Student: What is the target, and where is the antibody meant to sit?

Tutor: It is TsaE, a tRNA threonylcarbamoyladenosine biosynthesis protein. The site spans helices, strands and loops, mixing charged and hydrophobic residues. Every structure and binding verdict here is computed rather than measured.

Student: Here is the target: MLLGERLRPGDVVLLTGELGAGKTTFVRGVAQGTGSSAPVASPTFQLVRVYPGRVQLAHVDLYRIENTSELRELGLEELAEQGAVVVEWGDRLEVDGAARIEIDHLGGDRRLIRTTRDLDH

And the starting antibody Fv, numbered sequentially along each chain: VH: QVQLVQSGAEVKKPGSSVKVSCKASGGTSNSNTISWVRQAPGQGLEWMGWINLISGKSNYAQKFQGRVIITADESSNTAYMELNSLKSEDTAVYYCAKHERLYDPSNPNRSVNVLAIWGQGTMVTVSS VL: DIVLTQTPLSLPVSLGDQASISCRSSQSSSDKWLANLLHWYLQKPGQSPKLLIYKVSNRASGVPDRFSGSGSGTDFTLKISRVEAEDLGVYFCSQLGFRGRTTFGAGTKLELK

Predicted complex (target, then binder):
Amino acid sequence: MLLGERLRPGDVVLLTGELGAGKTTFVRGVAQGTGSSAPVASPTFQLVRVYPGRVQLAHVDLYRIENTSELRELGLEELAEQGAVVVEWGDRLEVDGAARIEIDHLGGDRRLIRTTRDLDH
Amino acid sequence: QVQLVQSGAEVKKPGSSVKVSCKASGGTSNSNTISWVRQAPGQGLEWMGWINLISGKSNYAQKFQGRVIITADESSNTAYMELNSLKSEDTAVYYCAKHERLYDPSNPNRSVNVLAIWGQGTMVTVSS
Amino acid sequence: DIVLTQTPLSLPVSLGDQASISCRSSQSSSDKWLANLLHWYLQKPGQSPKLLIYKVSNRASGVPDRFSGSGSGTDFTLKISRVEAEDLGVYFCSQLGFRGRTTFGAGTKLELK
Repeated sequence: MLLGERLRPGDVVLLTGELGAGKTTFVRGVAQGTGSSAPVASPTFQLVRVYPGRVQLAHVDLYRIENTSELRELGLEELAEQGAVVVEWGDRLEVDGAARIEIDHLGGDRRLIRTTRDLDH
Repeated sequence: QVQLVQSGAEVKKPGSSVKVSCKASGGTSNSNTISWVRQAPGQGLEWMGWINLISGKSNYAQKFQGRVIITADESSNTAYMELNSLKSEDTAVYYCAKHERLYDPSNPNRSVNVLAIWGQGTMVTVSS
Repeated sequence: DIVLTQTPLSLPVSLGDQASISCRSSQSSSDKWLANLLHWYLQKPGQSPKLLIYKVSNRASGVPDRFSGSGSGTDFTLKISRVEAEDLGVYFCSQLGFRGRTTFGAGTKLELK
């Protein structure tokens, strides 16, 4: 939520952490911080969802990606030019200036969220 | 000091199933994910799949999709791997390995998931 | 899925030799955003594998500095500056792919001449 209030066009946030940790709840808070009222759900058939708001937020889920060709077709650079980008399953990526958010399970519905870098502005 | 202890060796007939257990005990880890890896005699390592012990989410290698079922019991901190329709080619040592997140010393904000802690292995022999 | 090709498959050495093992990945790194998530494991005779090097060049805890890793793109190398008897065994490279999927190379057996 605080992160979403600071997002600007060009910002990239990579969600990482243990495999199988739930990250969509975190994205819901980020979208709320950009001023979006649109429902946030884990993409089941789409790789990218775009949420309108103070800044456009592109929500990308790499879970369904099988290879680099599919990654290239997402057009991540173009999305970052149009607004902010939040990437679930971002462990495969390294992007200069991106923030990394580590999300761990603590049991039940509890999560531990750690931010490892401020966004470059 | 997390330790992984696996169930004992098994001898199975072709067409049957095997279920191997892997109990994590001691210490704490910064990841709740366990992978299963097998090794046929004299051969290399073959990754089969992972499961998150807390969320229950899993993913399988394409080769084993439809034949392997990986489950977890959070209350006992135990993962299970079940391989169905066994063939002689499935004769192998089956390892569980617990993931750990390690940090890059040159970029301490960057972590990676590795197979840091391995069980002792379970020999499964498939023969008639 | 990623295919990792290790060369050589067998590496006979004398104690004290330098040793070099190559691993080539089928996954292109032409996308500037992809990370190099390549790791090395050692399996000594009769033992479970153990992590040796993670993310190309970082030694795991307790790994002697005679082990070094390097590489980028599709080509990665593990070097041992001075082989000791405890280094004998099979070395596997490993790469994390999408969806948390892992691939291992076929292994390189480091053995005495």

Light-chain L37 rests on target R92, while light-chain R99 contacts target Y63 and R64 and salt-bridges E66. Are L37->G and R99->Q likely to hurt the interaction?

Tutor: Yes, they are predicted to hurt it, so the start remains our baseline, the best design so far. No reliable pose emerges, but losing a packing side chain and a charge could each matter.

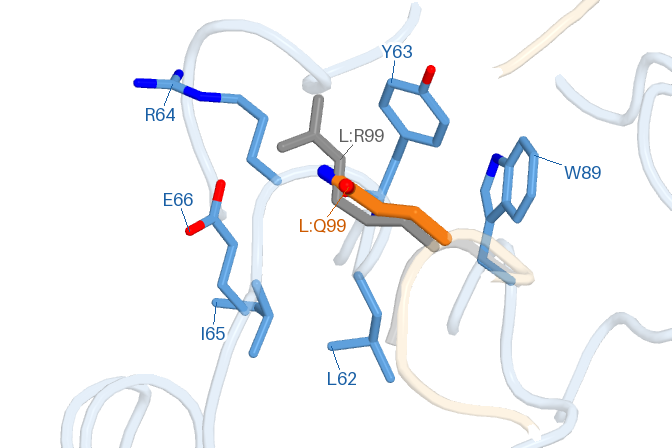
Light-chain R99->Q near target Y63, R64 and E66, with the old side chain gray, the new orange and target residues blue. Dashes in these pictures mark polar contacts in a single prediction; the text follows the consensus of the predictions, so the two can differ.

Student: Heavy-chain R110 salt-bridges target E94, and light-chain F98 lies against target I65 through T68, L71 and R92. What's the verdict on R110->N with F98->Y?

Tutor: Unfavorable: weaker predicted binding. The new contacts are uncertain. Asparagine cannot keep the salt bridge, and tyrosine's hydroxyl may crowd its neighbors.

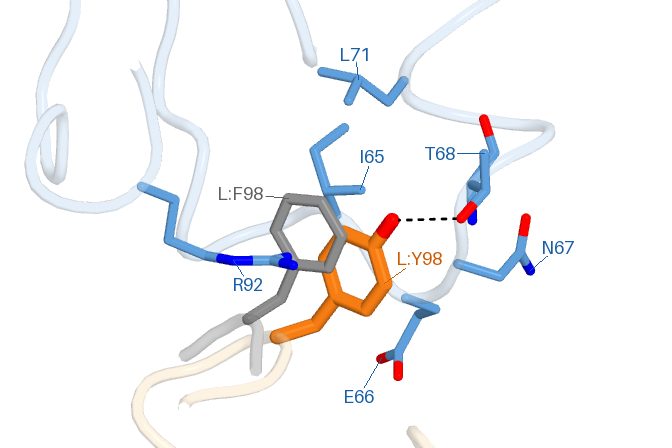
Light-chain F98->Y near target I65, L71 and R92.

Student: Heavy-chain N30 grazes target E18, and light-chain W33 nestles against target L76, E77, L93 and V95. Should I worry about N30->D with W33->K?

Tutor: Yes, binding is predicted to worsen greatly, with no dependable pose. Putting a charge into that largely hydrophobic patch is the likelier cause, though neither mutation is tested alone.

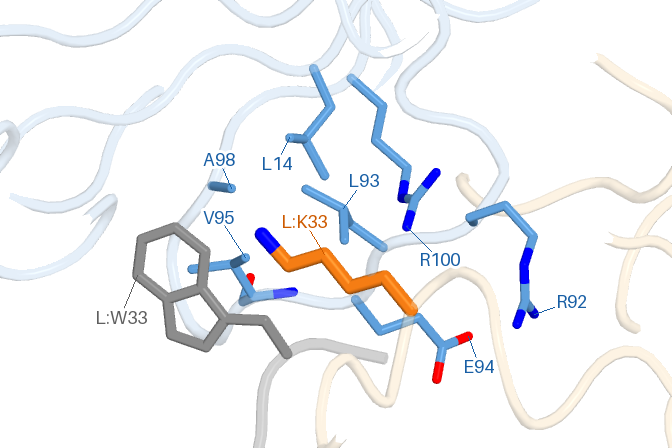
Light-chain W33->K, laid onto the earlier pose, near target L93, E94 and V95.

Student: Heavy-chain R101 salt-bridges target E102 and D104, and heavy-chain Y103 hydrogen-bonds to that same E102. Is R101->I with Y103->F an upgrade?

Tutor: No, it's a predicted downgrade. The pose is unresolved, but both mutations remove groups that complement this acidic patch, which plausibly explains it.

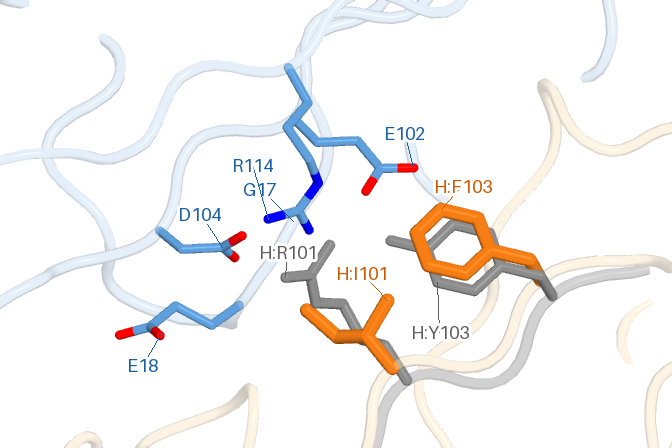
Heavy-chain R101->I and Y103->F near target E102 and D104.

Student: Heavy-chain N30 only brushes target E18, as light-chain D31 does target L71 and R72. Judge N30->I with D31->E: does binding drop?

Tutor: No, predicted binding climbs, and this design becomes the baseline. Light-chain E31 now leans on target L71, perhaps through its extra reach, while heavy-chain I30 stays peripheral. Either could contribute.

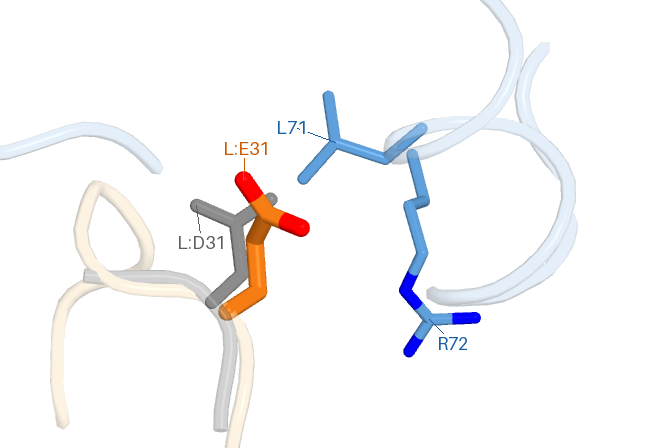
Light-chain D31->E near target L71 and R72.

Student: Heavy-chain R110 pairs with target E94 and hydrogen-bonds to the target's D91 backbone. Light-chain R101 pairs with target E66. Is R110->K with R101->Y likely to hurt?

Tutor: Yes, it is expected to. Without a trustworthy pose, I can only infer that lysine reproduces arginine's hydrogen bonding poorly, or that losing the light-chain salt bridge is costly.

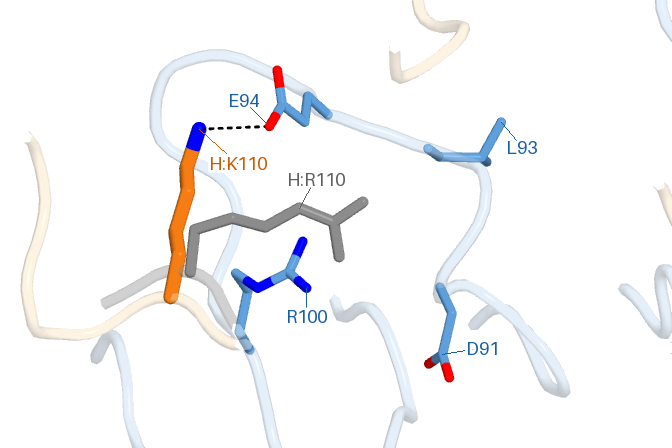
Heavy-chain R110->K near target D91, E94 and R100.

Student: Light-chain W33 covers target L76, E77 and V95 and bonds backbone to backbone with E94. Light-chain L34 touches target R92. What's the verdict on W33->P with L34->I?

Tutor: Unfavorable: much weaker predicted binding, and no clear pose. Proline lacks both tryptophan's broad surface and a backbone NH, while isoleucine's branching may further distort the loop.

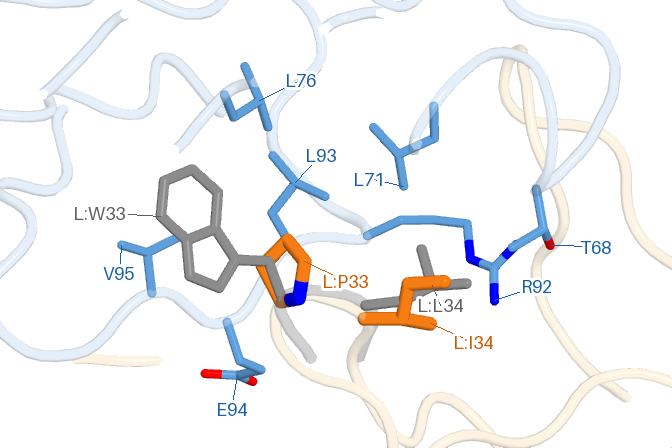
Light-chain W33->P and L34->I near target L76, R92 and E94.

Student: Heavy-chain W50 lies on target L19, G20 and W89, and light-chain F98 on the target patch around I65 and L71. Might W50->V with F98->D wreck binding?

Tutor: It is predicted to worsen. Heavy-chain V50 scarcely reaches target L19, and light-chain D98 keeps only target E66, a fellow acid. Lost aromatic packing probably explains the decline.

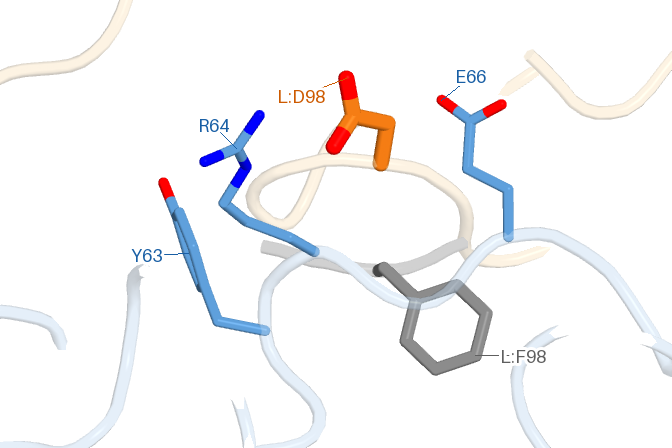
Light-chain F98->D near target Y63, R64 and E66, with the old binder laid onto the new pose.

Student: Heavy-chain I30 skims target E18 and D104, while heavy-chain R110 engages target D91, E94 and R100. Is the reversion I30->N with R110->K an upgrade?

Tutor: No, a predicted downgrade. Heavy-chain N30 stays marginal, and K110 keeps target R100 but loses the hydrogen bond and salt bridge. Both designs with this lysine fare worse, suggesting arginine matters, though neither isolates it.

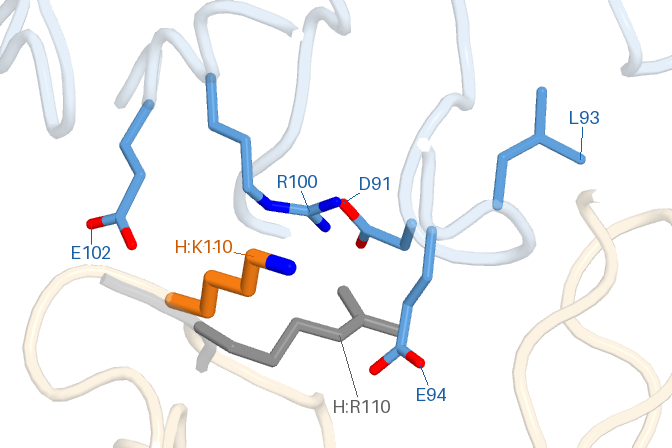
Heavy-chain R110->K near target D91, L93, E94 and R100.

Student: Heavy-chain N52 hydrogen-bonds to the target's L19 backbone. Light-chain A35 bonds backbone to backbone with target R92 and touches E94. Does binding drop with N52->M and A35->K?

Tutor: Yes, predicted binding drops, and the placement is uncertain. Methionine forfeits asparagine's hydrogen bond, and lysine may be too bulky despite the nearby acid.

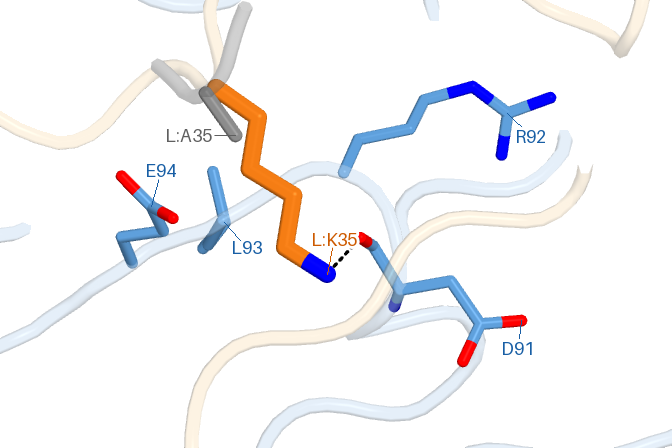
Light-chain A35->K near target R92 and E94.

Student: Heavy-chain N109 touches target T116 and R117, and light-chain G100 hardly reaches target L19. Is N109->S with G100->W likely to hurt?

Tutor: No, it is predicted to help, and both join the baseline. Heavy-chain S109 keeps the same contacts, including a backbone hydrogen bond. Light-chain W100 spreads over target L62, Y63, W89 and R92. Filling that space is the likely gain, although the pairing prevents proof.

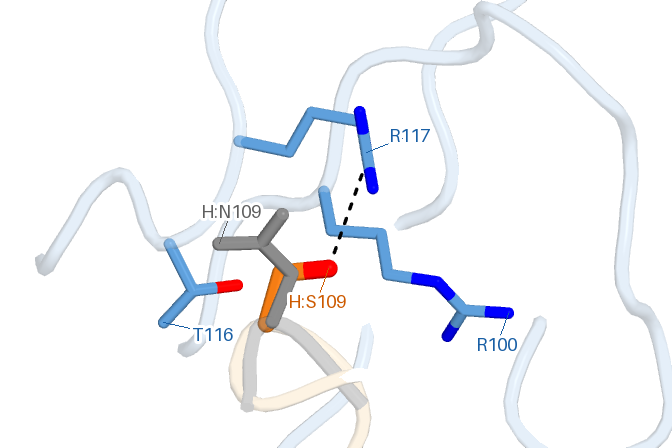
Heavy-chain N109->S near target T116 and R117.

Student: Heavy-chain S31 grazes target E18. Light-chain R99 bonds to the target's Y63 backbone and E66, but sits beside its positive R64. What's the verdict on S31->T with R99->V?

Tutor: Favorable: stronger predicted binding, so both carry forward. Heavy-chain T31 changes little, while light-chain V99 settles against target Y63 and W89. Hydrophobic packing and relief from repulsion may outweigh the lost bonds.

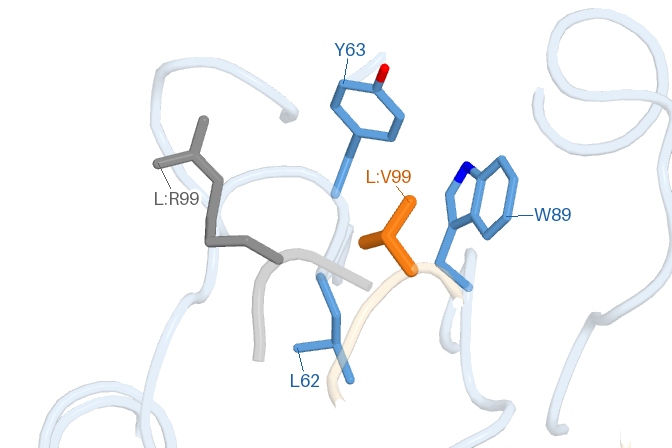
Light-chain R99->V near target L62, Y63 and W89, with the old binder laid onto the new pose.

Student: Heavy-chain K57 rests on target Y63, and light-chain L96 just brushes target R92. Should K57->E with L96->P worry me?

Tutor: No, predicted binding improves, giving a new baseline. Heavy-chain E57 makes only faint contacts, but the backbones of light-chain P96 and A35 each gain a hydrogen bond to target R92. Proline may steady a helpful loop shape, though its share is unknown.

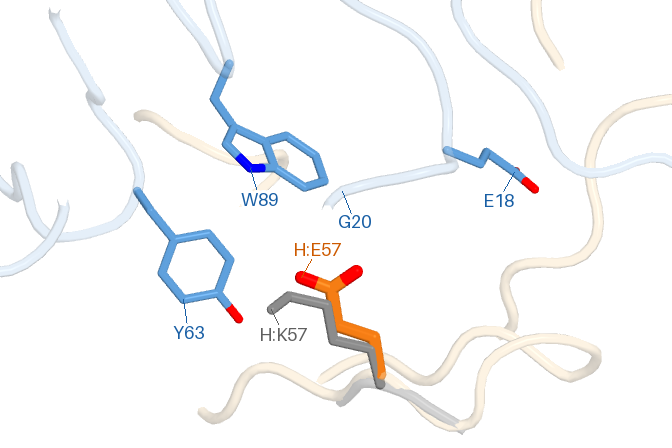
Heavy-chain K57->E near target E18, G20, Y63 and W89.

Student: Heavy-chain S111 hydrogen-bonds to target E102, and light-chain L37 lies against target R92. Is S111->Y with L37->R an upgrade?

Tutor: No, it's a large predicted downgrade, without a credible pose. Tyrosine may not fit serine's space, and the new arginine probably repels target R92.

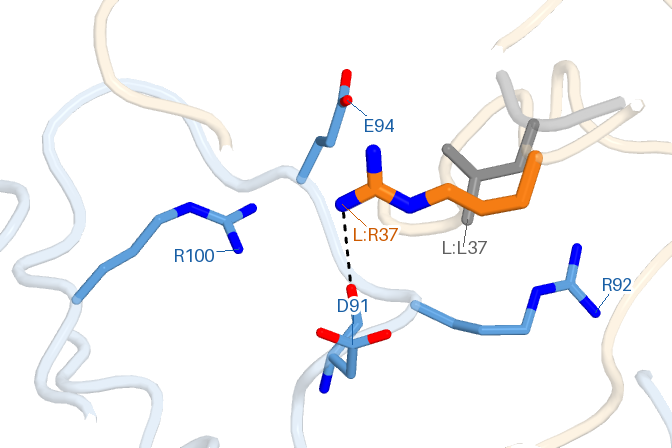
Light-chain L37->R near target D91, R92 and E94.

Student: Heavy-chain T31 now touches target E18, and heavy-chain N59 hydrogen-bonds to target Y63. Judge T31->H with N59->E: does binding drop?

Tutor: Yes, it drops in the prediction. Histidine adds a hydrogen bond to target E18 and glutamate keeps the one to Y63, so local contacts don't explain it. Losses elsewhere might, including heavy-chain S58's backbone bond to target Y63.

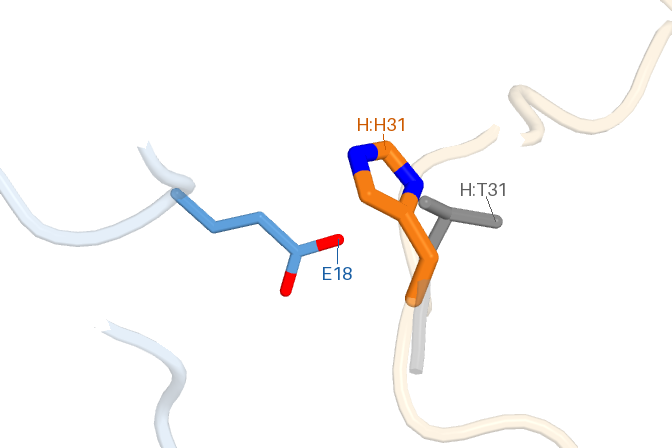
Heavy-chain T31->H near target E18.

Student: Heavy-chain R101 salt-bridges target E102 and D104, and heavy-chain S111 also bonds to target E102. Are R101->T and S111->T likely to hurt?

Tutor: Yes, weaker binding is predicted. Neither threonine holds target E102, and heavy-chain Y103 lets go too, suggesting these residues work as a network.

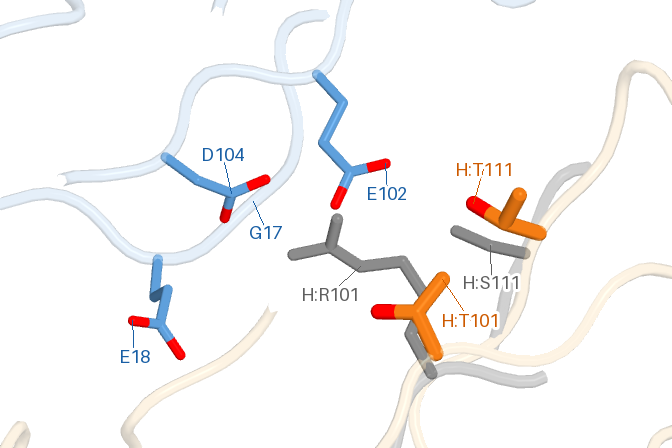
Heavy-chain R101->T and S111->T near target E102 and D104.

Student: Heavy-chain I54 sits on target H105, and light-chain S30 now only skims target R72. What's the verdict on I54->L with S30->D?

Tutor: Indifferent: no real predicted change, so the baseline stays. Leucine keeps the packing, and aspartate salt-bridges target R72. The cost of pulling those charges from water may cancel the gain.

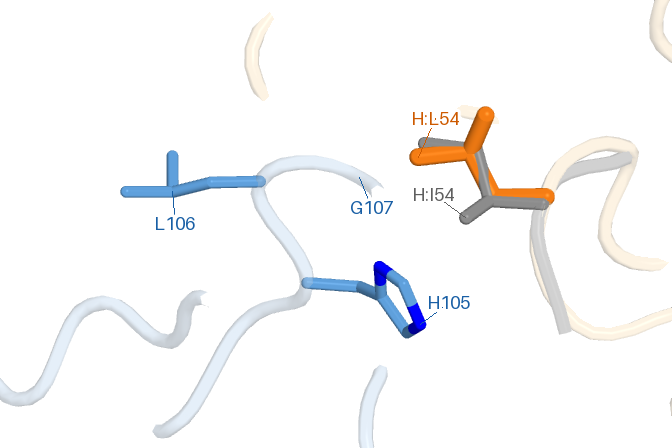
Heavy-chain I54->L near target H105.

Student: Which design is best overall?

Tutor: The one carrying heavy-chain N30->I, S31->T, K57->E and N109->S with light-chain D31->E, L96->P, R99->V and G100->W. It is predicted to bind far better than the start, with a confidently modeled interface: VH: QVQLVQSGAEVKKPGSSVKVSCKASGGTSITNTISWVRQAPGQGLEWMGWINLISGESNYAQKFQGRVIITADESSNTAYMELNSLKSEDTAVYYCAKHERLYDPSNPSRSVNVLAIWGQGTMVTVSS VL: DIVLTQTPLSLPVSLGDQASISCRSSQSSSEKWLANLLHWYLQKPGQSPKLLIYKVSNRASGVPDRFSGSGSGTDFTLKISRVEAEDLGVYFCSQPGFVWRTTFGAGTKLELK

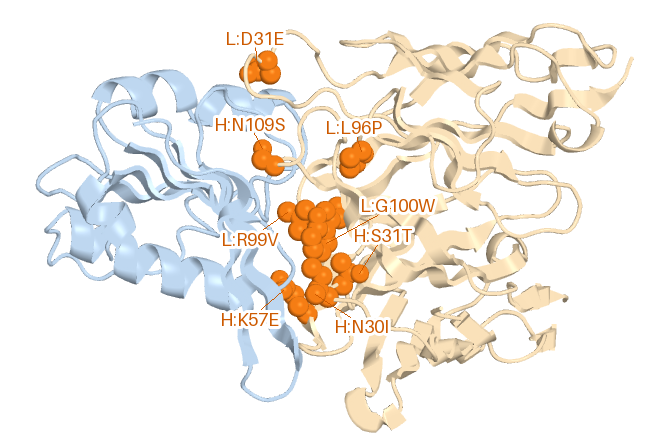
The final complex, target pale blue and binder pale orange, with side chains changed from the start as orange spheres.

Student: So what does this target want from a binder?

Tutor: The predictions favor large light-chain aromatics: W33 against target L76, L93 and V95, F98 against target I65 and L71, and W100 against target W89. Beside them, a compact hydrophobic light-chain V99 suits target Y63 and W89. Target R92 is well served by uncharged neighbors, with packing from light-chain L34 and L37 and backbone hydrogen bonds from A35 and P96.

On the heavy chain, they favor precise polar contacts: positive R101 and the hydroxyls of Y103 and S111 around target E102, plus R110 reaching the target backbone at D91 and L93.

Since mutations come in pairs, individual roles remain inferences. Still, the predictions argue against replacing the aromatics with charges or proline, crowding light-chain A35 or heavy-chain S111, placing positive charge beside target R92, or stripping target E102 of its partners.